The starting design was a 113-residue nanobody modelled against a largely helical patch of an acyl carrier protein from Alphaproteobacteria. All structures and outcomes described here came from structure prediction, and none was checked by experiment.

Target sequence: MNMDTVSERMSRVMAAKMQVAPDRITSSARLDELGATSIDMVETIMALEDEFKVEIPDAAAEKFHTVGDVEAFLSSRERMKRESSETAPGPNLAR

Starting nanobody: DVQLQASGGGSVQAGGSLRLSCVASQNVARFRLTGWYRQVPGSQRERVALIYRGVPLYAGSVEGRFTISRDNAKNSIYLQMNNLKPEDSAVYYCRAKSSGDYWGQGTQVTVSS

Predicted starting complex, target first:
């Protein structure tokens, strides 16, 4: 099973799709400084969606400026998925 | 289970034109990404031109010379290649991706100087 952290999984996908050394993928690294073109970012976004089984809306992707921005989005979605499966709230249904 | 059939390759002189076609077994509008990639033996497959959510995107080396388009009625994706250069010689592959990721078998383009 994949026991890697969100950061490790994200970095692996980004390194492969952007063709950069993994050690350049640090939280503060700017995406445009990694050499990501629009066409590269589209493929990277789609690969991250496949890896994490999530949808990344265009509005969210437009706010990605650093690797840390991407990591924060993915970490939030992974936390929500875990909370939804473990503590699914039972709202009082309409009468 | 999506099938992609690429065609339209051939040999041309530098400065010439070719039009590649890719016919899908399903409606091409359903895919979030459709497009063309190319590969020279011994190198990694590179991005050429993509349509992502209806927006065409191009590699810098082909922008202004190549045009990607779709014809949903014919389930087809096209790449019009103008002002061809010897460095454009490659096998060109079409791709269609949504949750599934499908590739054509490729069509050879050879540009002589």
């Amino acid at each position: 099973m994949n026991m890697d952290t969100v950061s490790e999984r994200m970095s692996r996908v980004m390194a492969a799709k952007m063709q950069v050394a993994p050690d350049r993928i640090t939280s503060s690294a700017r995406l445009d400084e990694l050499g990501a073109t629009s066409i590269d970012m589209v493929e990277t976004i789609m690969a991250l969606e496949d890896e994490f089984k999530v949808e990344i809306p265009d509005a969210a992707a437009e706010k990605f400026h650093t690797v840390g921005d991407v990591e924060a989005f993915l970490s939030s979605r992974e936390r929500m998925k875990r909370e939804s499966s473990e503590t699914a709230p039972g709202p009082n249904l309409a009468r | 289970d999506v099938q992609l059939q690429a065609s339209g390759g051939g040999s041309v002189q530098a400065g010439g034109s070719l039009r590649l076609s890719c016919v899908a077994s399903q409606n091409v509008a359903r895919f979030r990404l459709t497009g063309w990639y190319r590969q020279v033996p011994g190198s990694q497959r590179e991005r050429v031109a993509l349509i992502y959510r209806g927006v065409p995107l191009y590699a810098g080396s082909v922008e202004g010379r190549f045009t990607i388009s779709r014809d949903n009625a014919k389930n087809s994706i096209y790449l019009q290649m103008n002002n061809l250069k010897p460095e454009d010689s490659a096998v060109y592959y079409c791709r269609a991706k949504s949750s599934g990721d499908y590739w054509g078998q490729g069509t050879q383009v050879t540009v002589s100087s």

Residues were numbered sequentially along each chain, not by an antibody scheme. At the centre of the interface, the binder's L33 in CDR1 and L50, Y52 and L57 in CDR2 covered a hydrophobic patch formed by the target's I39, V42 and M46. Around it, the binder's R32, R53, R95 and K97 formed salt bridges with the target's E49, D58, E43 and D50, respectively. The framework also took part: R47 paired with the target's D40 and E43, while Y37 hydrogen-bonded to that same glutamate and Q44 to the target's Q19.

The first step, Y52L in CDR2, was predicted to be strongly affinity-lowering. The tyrosine had rested against the target's V42 and M46, and with leucine the binder could not be placed reliably. Since leucine is also hydrophobic, the result suggested that the reach or flat shape of the ring mattered.

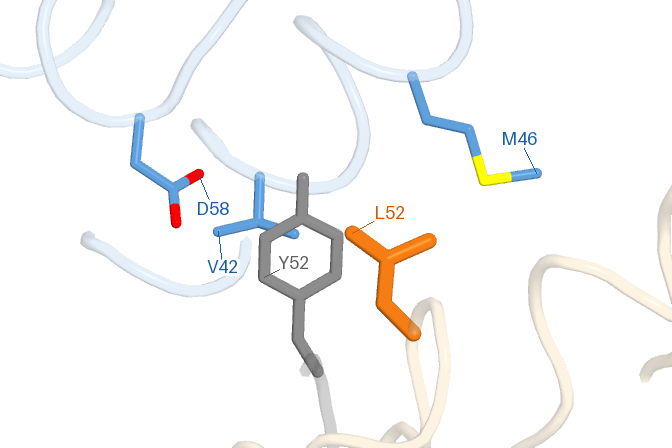
Y52L beside the target's V42, M46 and D58, with the old side chain in gray, the new one in orange and target residues in blue. Here and below, any dashes link polar atoms that lie close in one sampled model; some don't hold up in repeat predictions, and the text doesn't count them.

The second step combined R53Y in CDR2 with S98Y in CDR3, a change expected to hurt binding. R53 had paired with the target's D58, whereas S98 had only grazed the target's M46. The variant had no dependable orientation, and although the loss of charge was a plausible cause, the two mutations could not be judged separately.

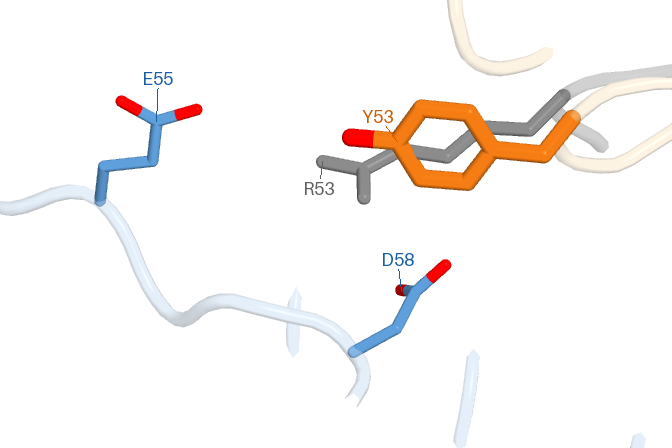
R53Y with the target's E55 and D58.

Carrying L33M and R53K, the binder of the third step was predicted to attach more firmly. M33 kept the contact with the target's M46, K53 kept the salt bridge to the target's D58, and the binder's L50 now also reached the target's V42. A flexible methionine and a smaller charged group may have let the surfaces settle together, though neither could be credited alone. This variant became the best design so far.

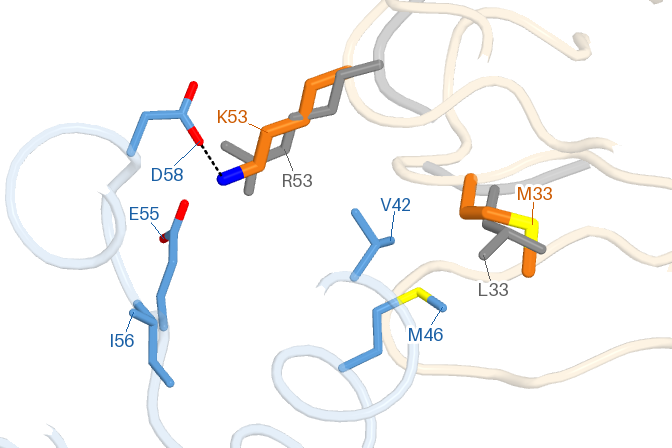
R53K and L33M with the target's V42, M46, E55, I56 and D58.

With that design as the baseline, K53Y in the fourth step lowered the computed affinity. The salt bridge to the target's D58 gave way to a glancing contact, and the binder's D101 came close to the target's similarly charged D50. A neutral ring was apparently a poor substitute for a cation on this acidic edge.

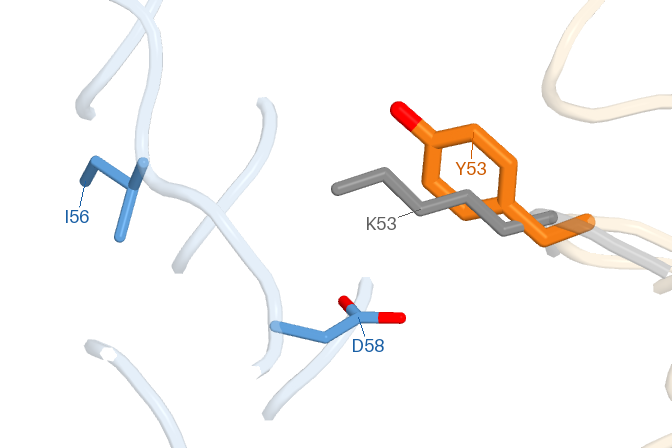
K53Y with the target's I56 and D58.

Modelled in complex with the target, the Y52V variant of the fifth step seemed a much weaker binder. Valine still touched the target's V42 but no longer reached M46. The binder's L50 and L57 also lost their respective contacts with the target's V42 and S38, suggesting that a short side chain here loosened the packing of its neighbours.

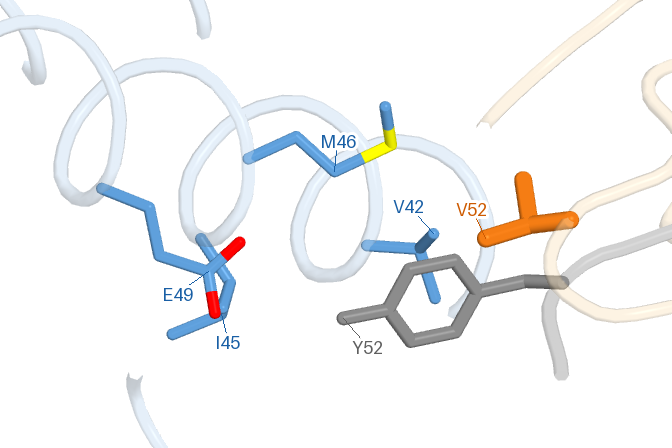
Y52V with the target's V42, I45, M46 and E49.

The sixth step, V55I in CDR2, was predicted to be affinity-preserving. Neither side chain made lasting contact with the target, so the extra carbon presumably had nothing to act on. The mutation was not carried forward.

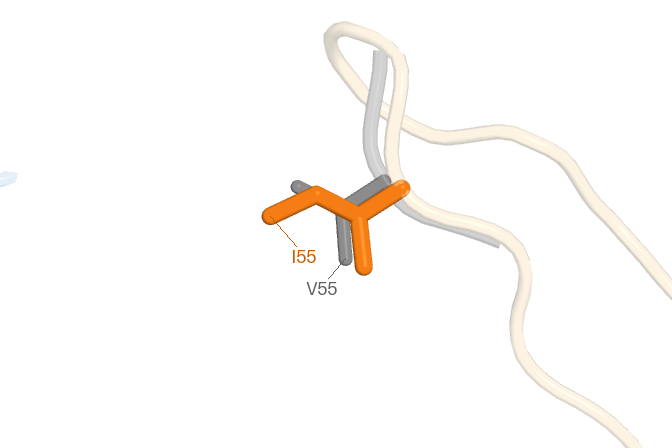
V55I, with no target residue near enough to be drawn.

In the seventh step, the combination of K53Y and K97F was computed to hurt binding severely. The two lysines had paired with the target's D58 and D50, and K97, in CDR3, had also lain against the target's M46. No reliable complex emerged. The decline exceeded that of K53Y alone, which hinted that replacing the second lysine carried its own cost.

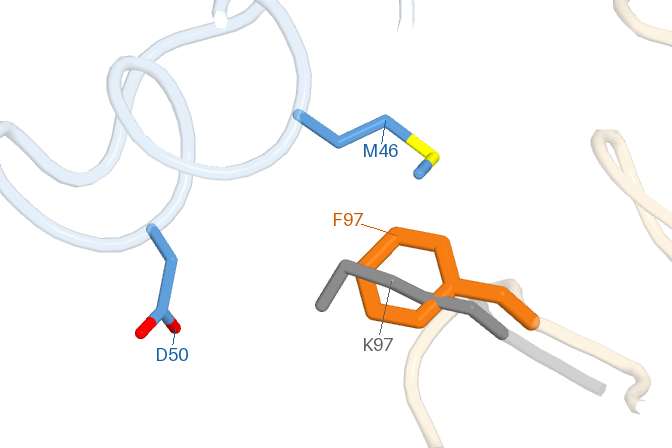
K97F with the target's M46 and D50.

Carrying Y52L, now alongside M33 and K53, the binder of the eighth step was expected to attach far less firmly. Without the ring that had covered the target's V42 and M46, its placement again became uncertain. The mutations retained nearby had evidently not made leucine acceptable.

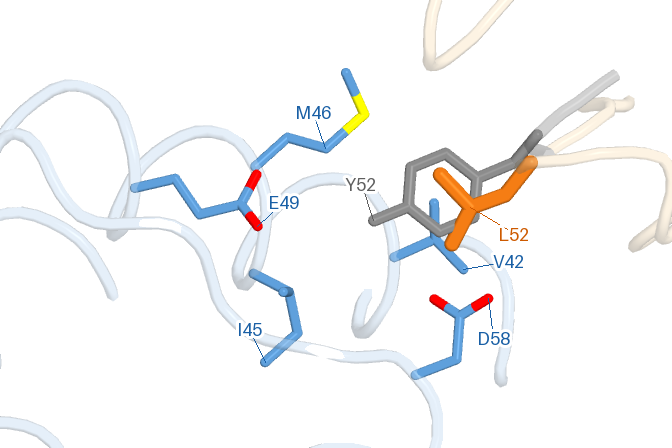
Y52L with the target's V42, I45, M46, E49 and D58.

Relative to the best design so far, R95N in the ninth step sharply lowered predicted affinity. This CDR3 arginine had formed a salt bridge with the target's E43, and the variant found no well-defined position. Asparagine is shorter and uncharged, and probably could not compensate a carboxylate so close to the hydrophobic centre.

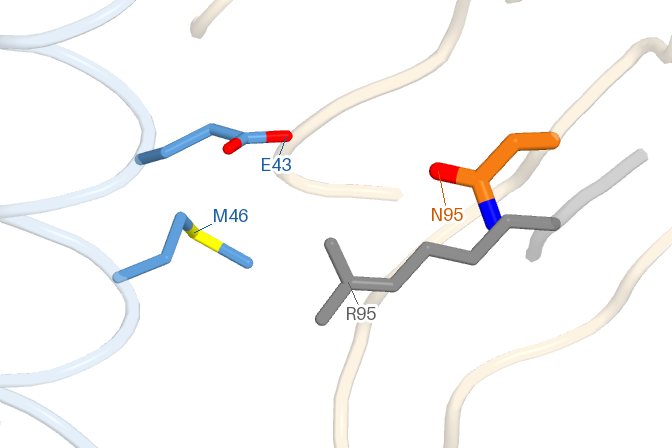
R95N with the target's E43 and M46.

The R32K variant of the tenth step, modelled on the target, appeared to be a stronger binder. Both arginine and lysine at this CDR1 position paired with the target's E49, so the charges remained matched, but the contacts did not explain the gain. K32 joined M33 and K53 in the best design so far.

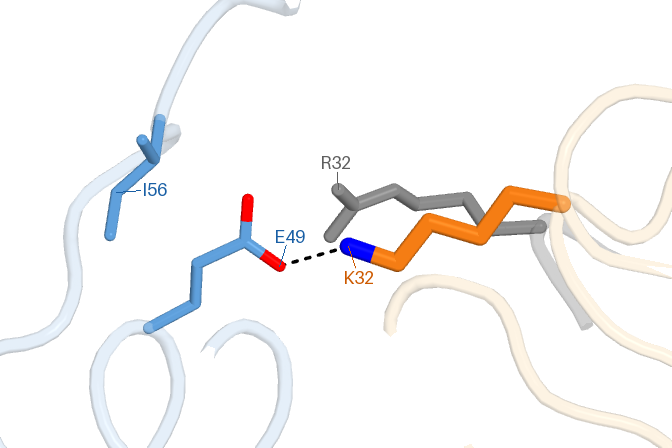
R32K with the target's E49 and I56.

The eleventh step, L50S in CDR2, was predicted to be affinity-lowering. Leucine had lain across the target's I39 and V42, whereas serine only brushed I39. The small polar side chain probably left part of the hydrophobic patch poorly covered.

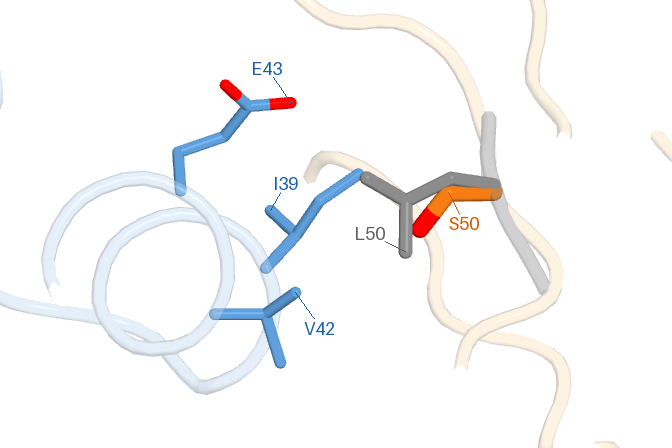
L50S with the target's I39, V42 and E43.

The twelfth step paired Y58L in CDR2 with R95Y, a change computed to hurt binding greatly. Y58 had been only marginally in contact with the target's I39, while R95 had bridged to the target's E43. The variant could not be positioned with confidence. In view of R95N, losing the arginine was the likelier cause, although Y58L was never tested alone.

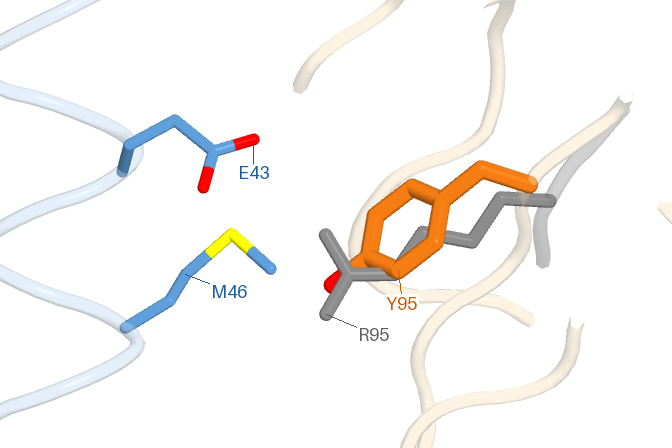
R95Y with the target's E43 and M46.

With S99K in CDR3, the binder of the thirteenth step was expected to attach about as firmly as before. Neither residue engaged the target consistently, suggesting that added positive charge offered little without an acidic partner in reach. Serine was retained.

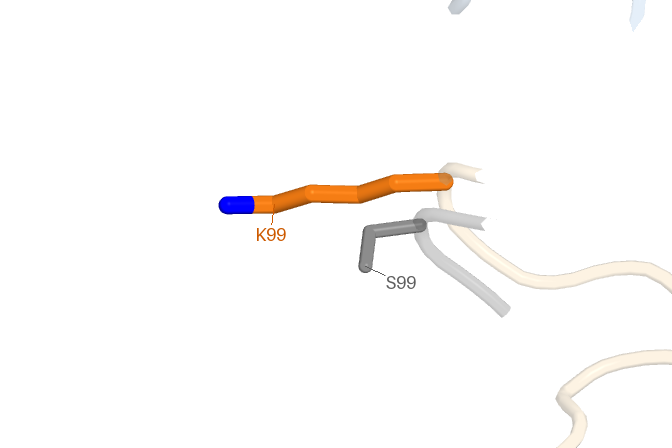
S99K, with no target residue close enough to appear.

Against the best design so far, M33L and K53R in the fourteenth step greatly lowered computed affinity. They restored two starting residues while leaving K32 in place. L33 still met the target's M46, and R53 paired with both E55 and D58 of the target, but the binder's L50 lost its contact with the target's V42. That contact had appeared with the opposite mutations, so central packing may have mattered more than an added salt bridge at the edge. The two positions again could not be separated.

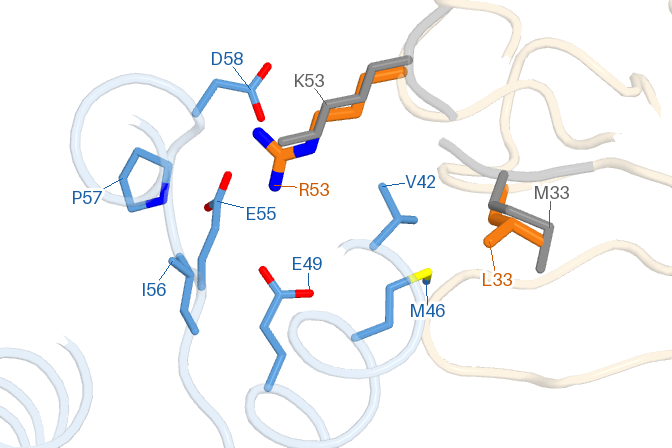
K53R and M33L with the target's V42, M46, E49, E55, I56, P57 and D58.

In the modelled complex of the fifteenth step, the variant with K53H and K97Y seemed a weaker binder. H53 stayed against the target's D58, with a hydrogen bond replacing the salt bridge. Y97 likewise gave up an ion pair, but lay against the target's M46 and D50 and hydrogen-bonded to E49, D50 and the M46 backbone. These new contacts apparently did not make up for the lost charges.

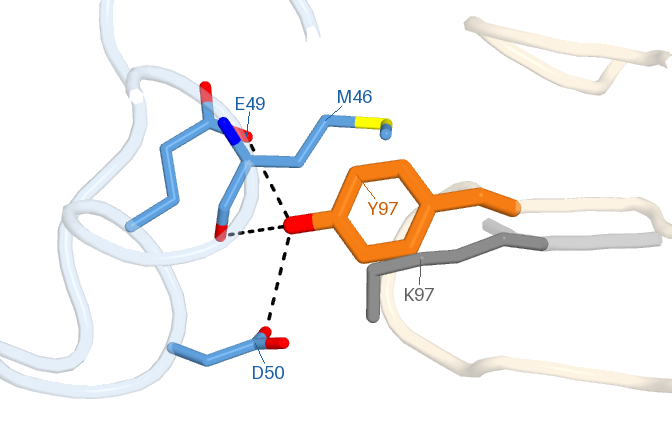
K97Y with the target's M46, E49 and D50.

The sixteenth step, L50Q with Y52D, was predicted to be strongly affinity-lowering. The original residues had together covered the target's I39, V42 and M46, and their replacement left no trustworthy arrangement of the complex. Polar groups probably suited this patch poorly, and aspartate also brought negative charge towards an acidic surface.

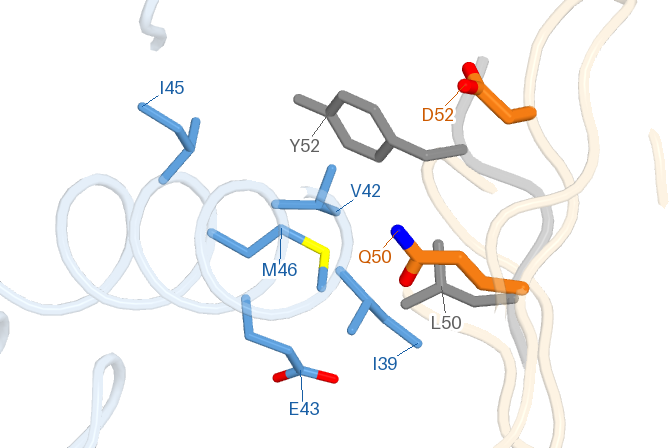
L50Q and Y52D, laid onto the earlier design's pose, with the target's I39, V42, E43, I45 and M46.

The best design overall was that of the tenth step, carrying R32K, L33M and R53K. It was predicted to bind far better than the starting nanobody, although confidence in its interface was only moderate.

Final nanobody: DVQLQASGGGSVQAGGSLRLSCVASQNVARFKMTGWYRQVPGSQRERVALIYKGVPLYAGSVEGRFTISRDNAKNSIYLQMNNLKPEDSAVYYCRAKSSGDYWGQGTQVTVSS

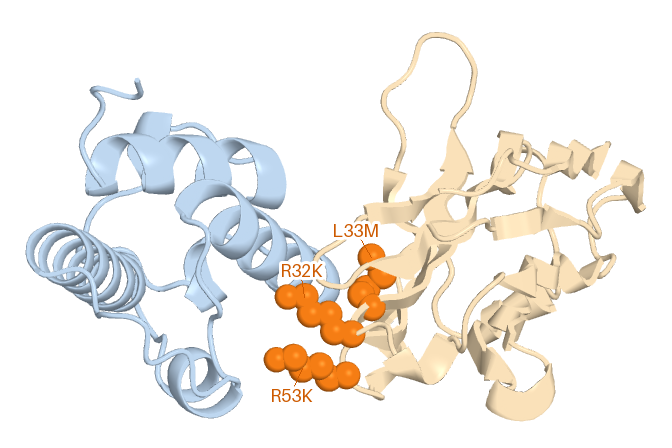
The whole final complex, with the target in pale blue, the binder in pale orange and the side chains changed by R32K, L33M and R53K as orange spheres.

Taken together, the predictions favored a binder that covered the target's I39, V42 and M46 with substantial hydrophobic side chains: tyrosine at position 52, leucine at 50 and methionine at 33, the last supported only in combination with K53. Around this centre they favored positive charges facing the target's acids, with R95 opposite E43 and lysines at 32, 53 and 97 opposite E49, D58 and D50. The binder's Y37, R47 and L57 also formed part of the interface but were never varied, while the mutations tried at 55 and 99, away from steady contact, made little difference. The changes to avoid, according to the predictions, were smaller side chains at 52, polar ones at 50, a joint return to L33 and R53, and neutral replacements for the salt-bridging residues, even those that offered new hydrogen bonds.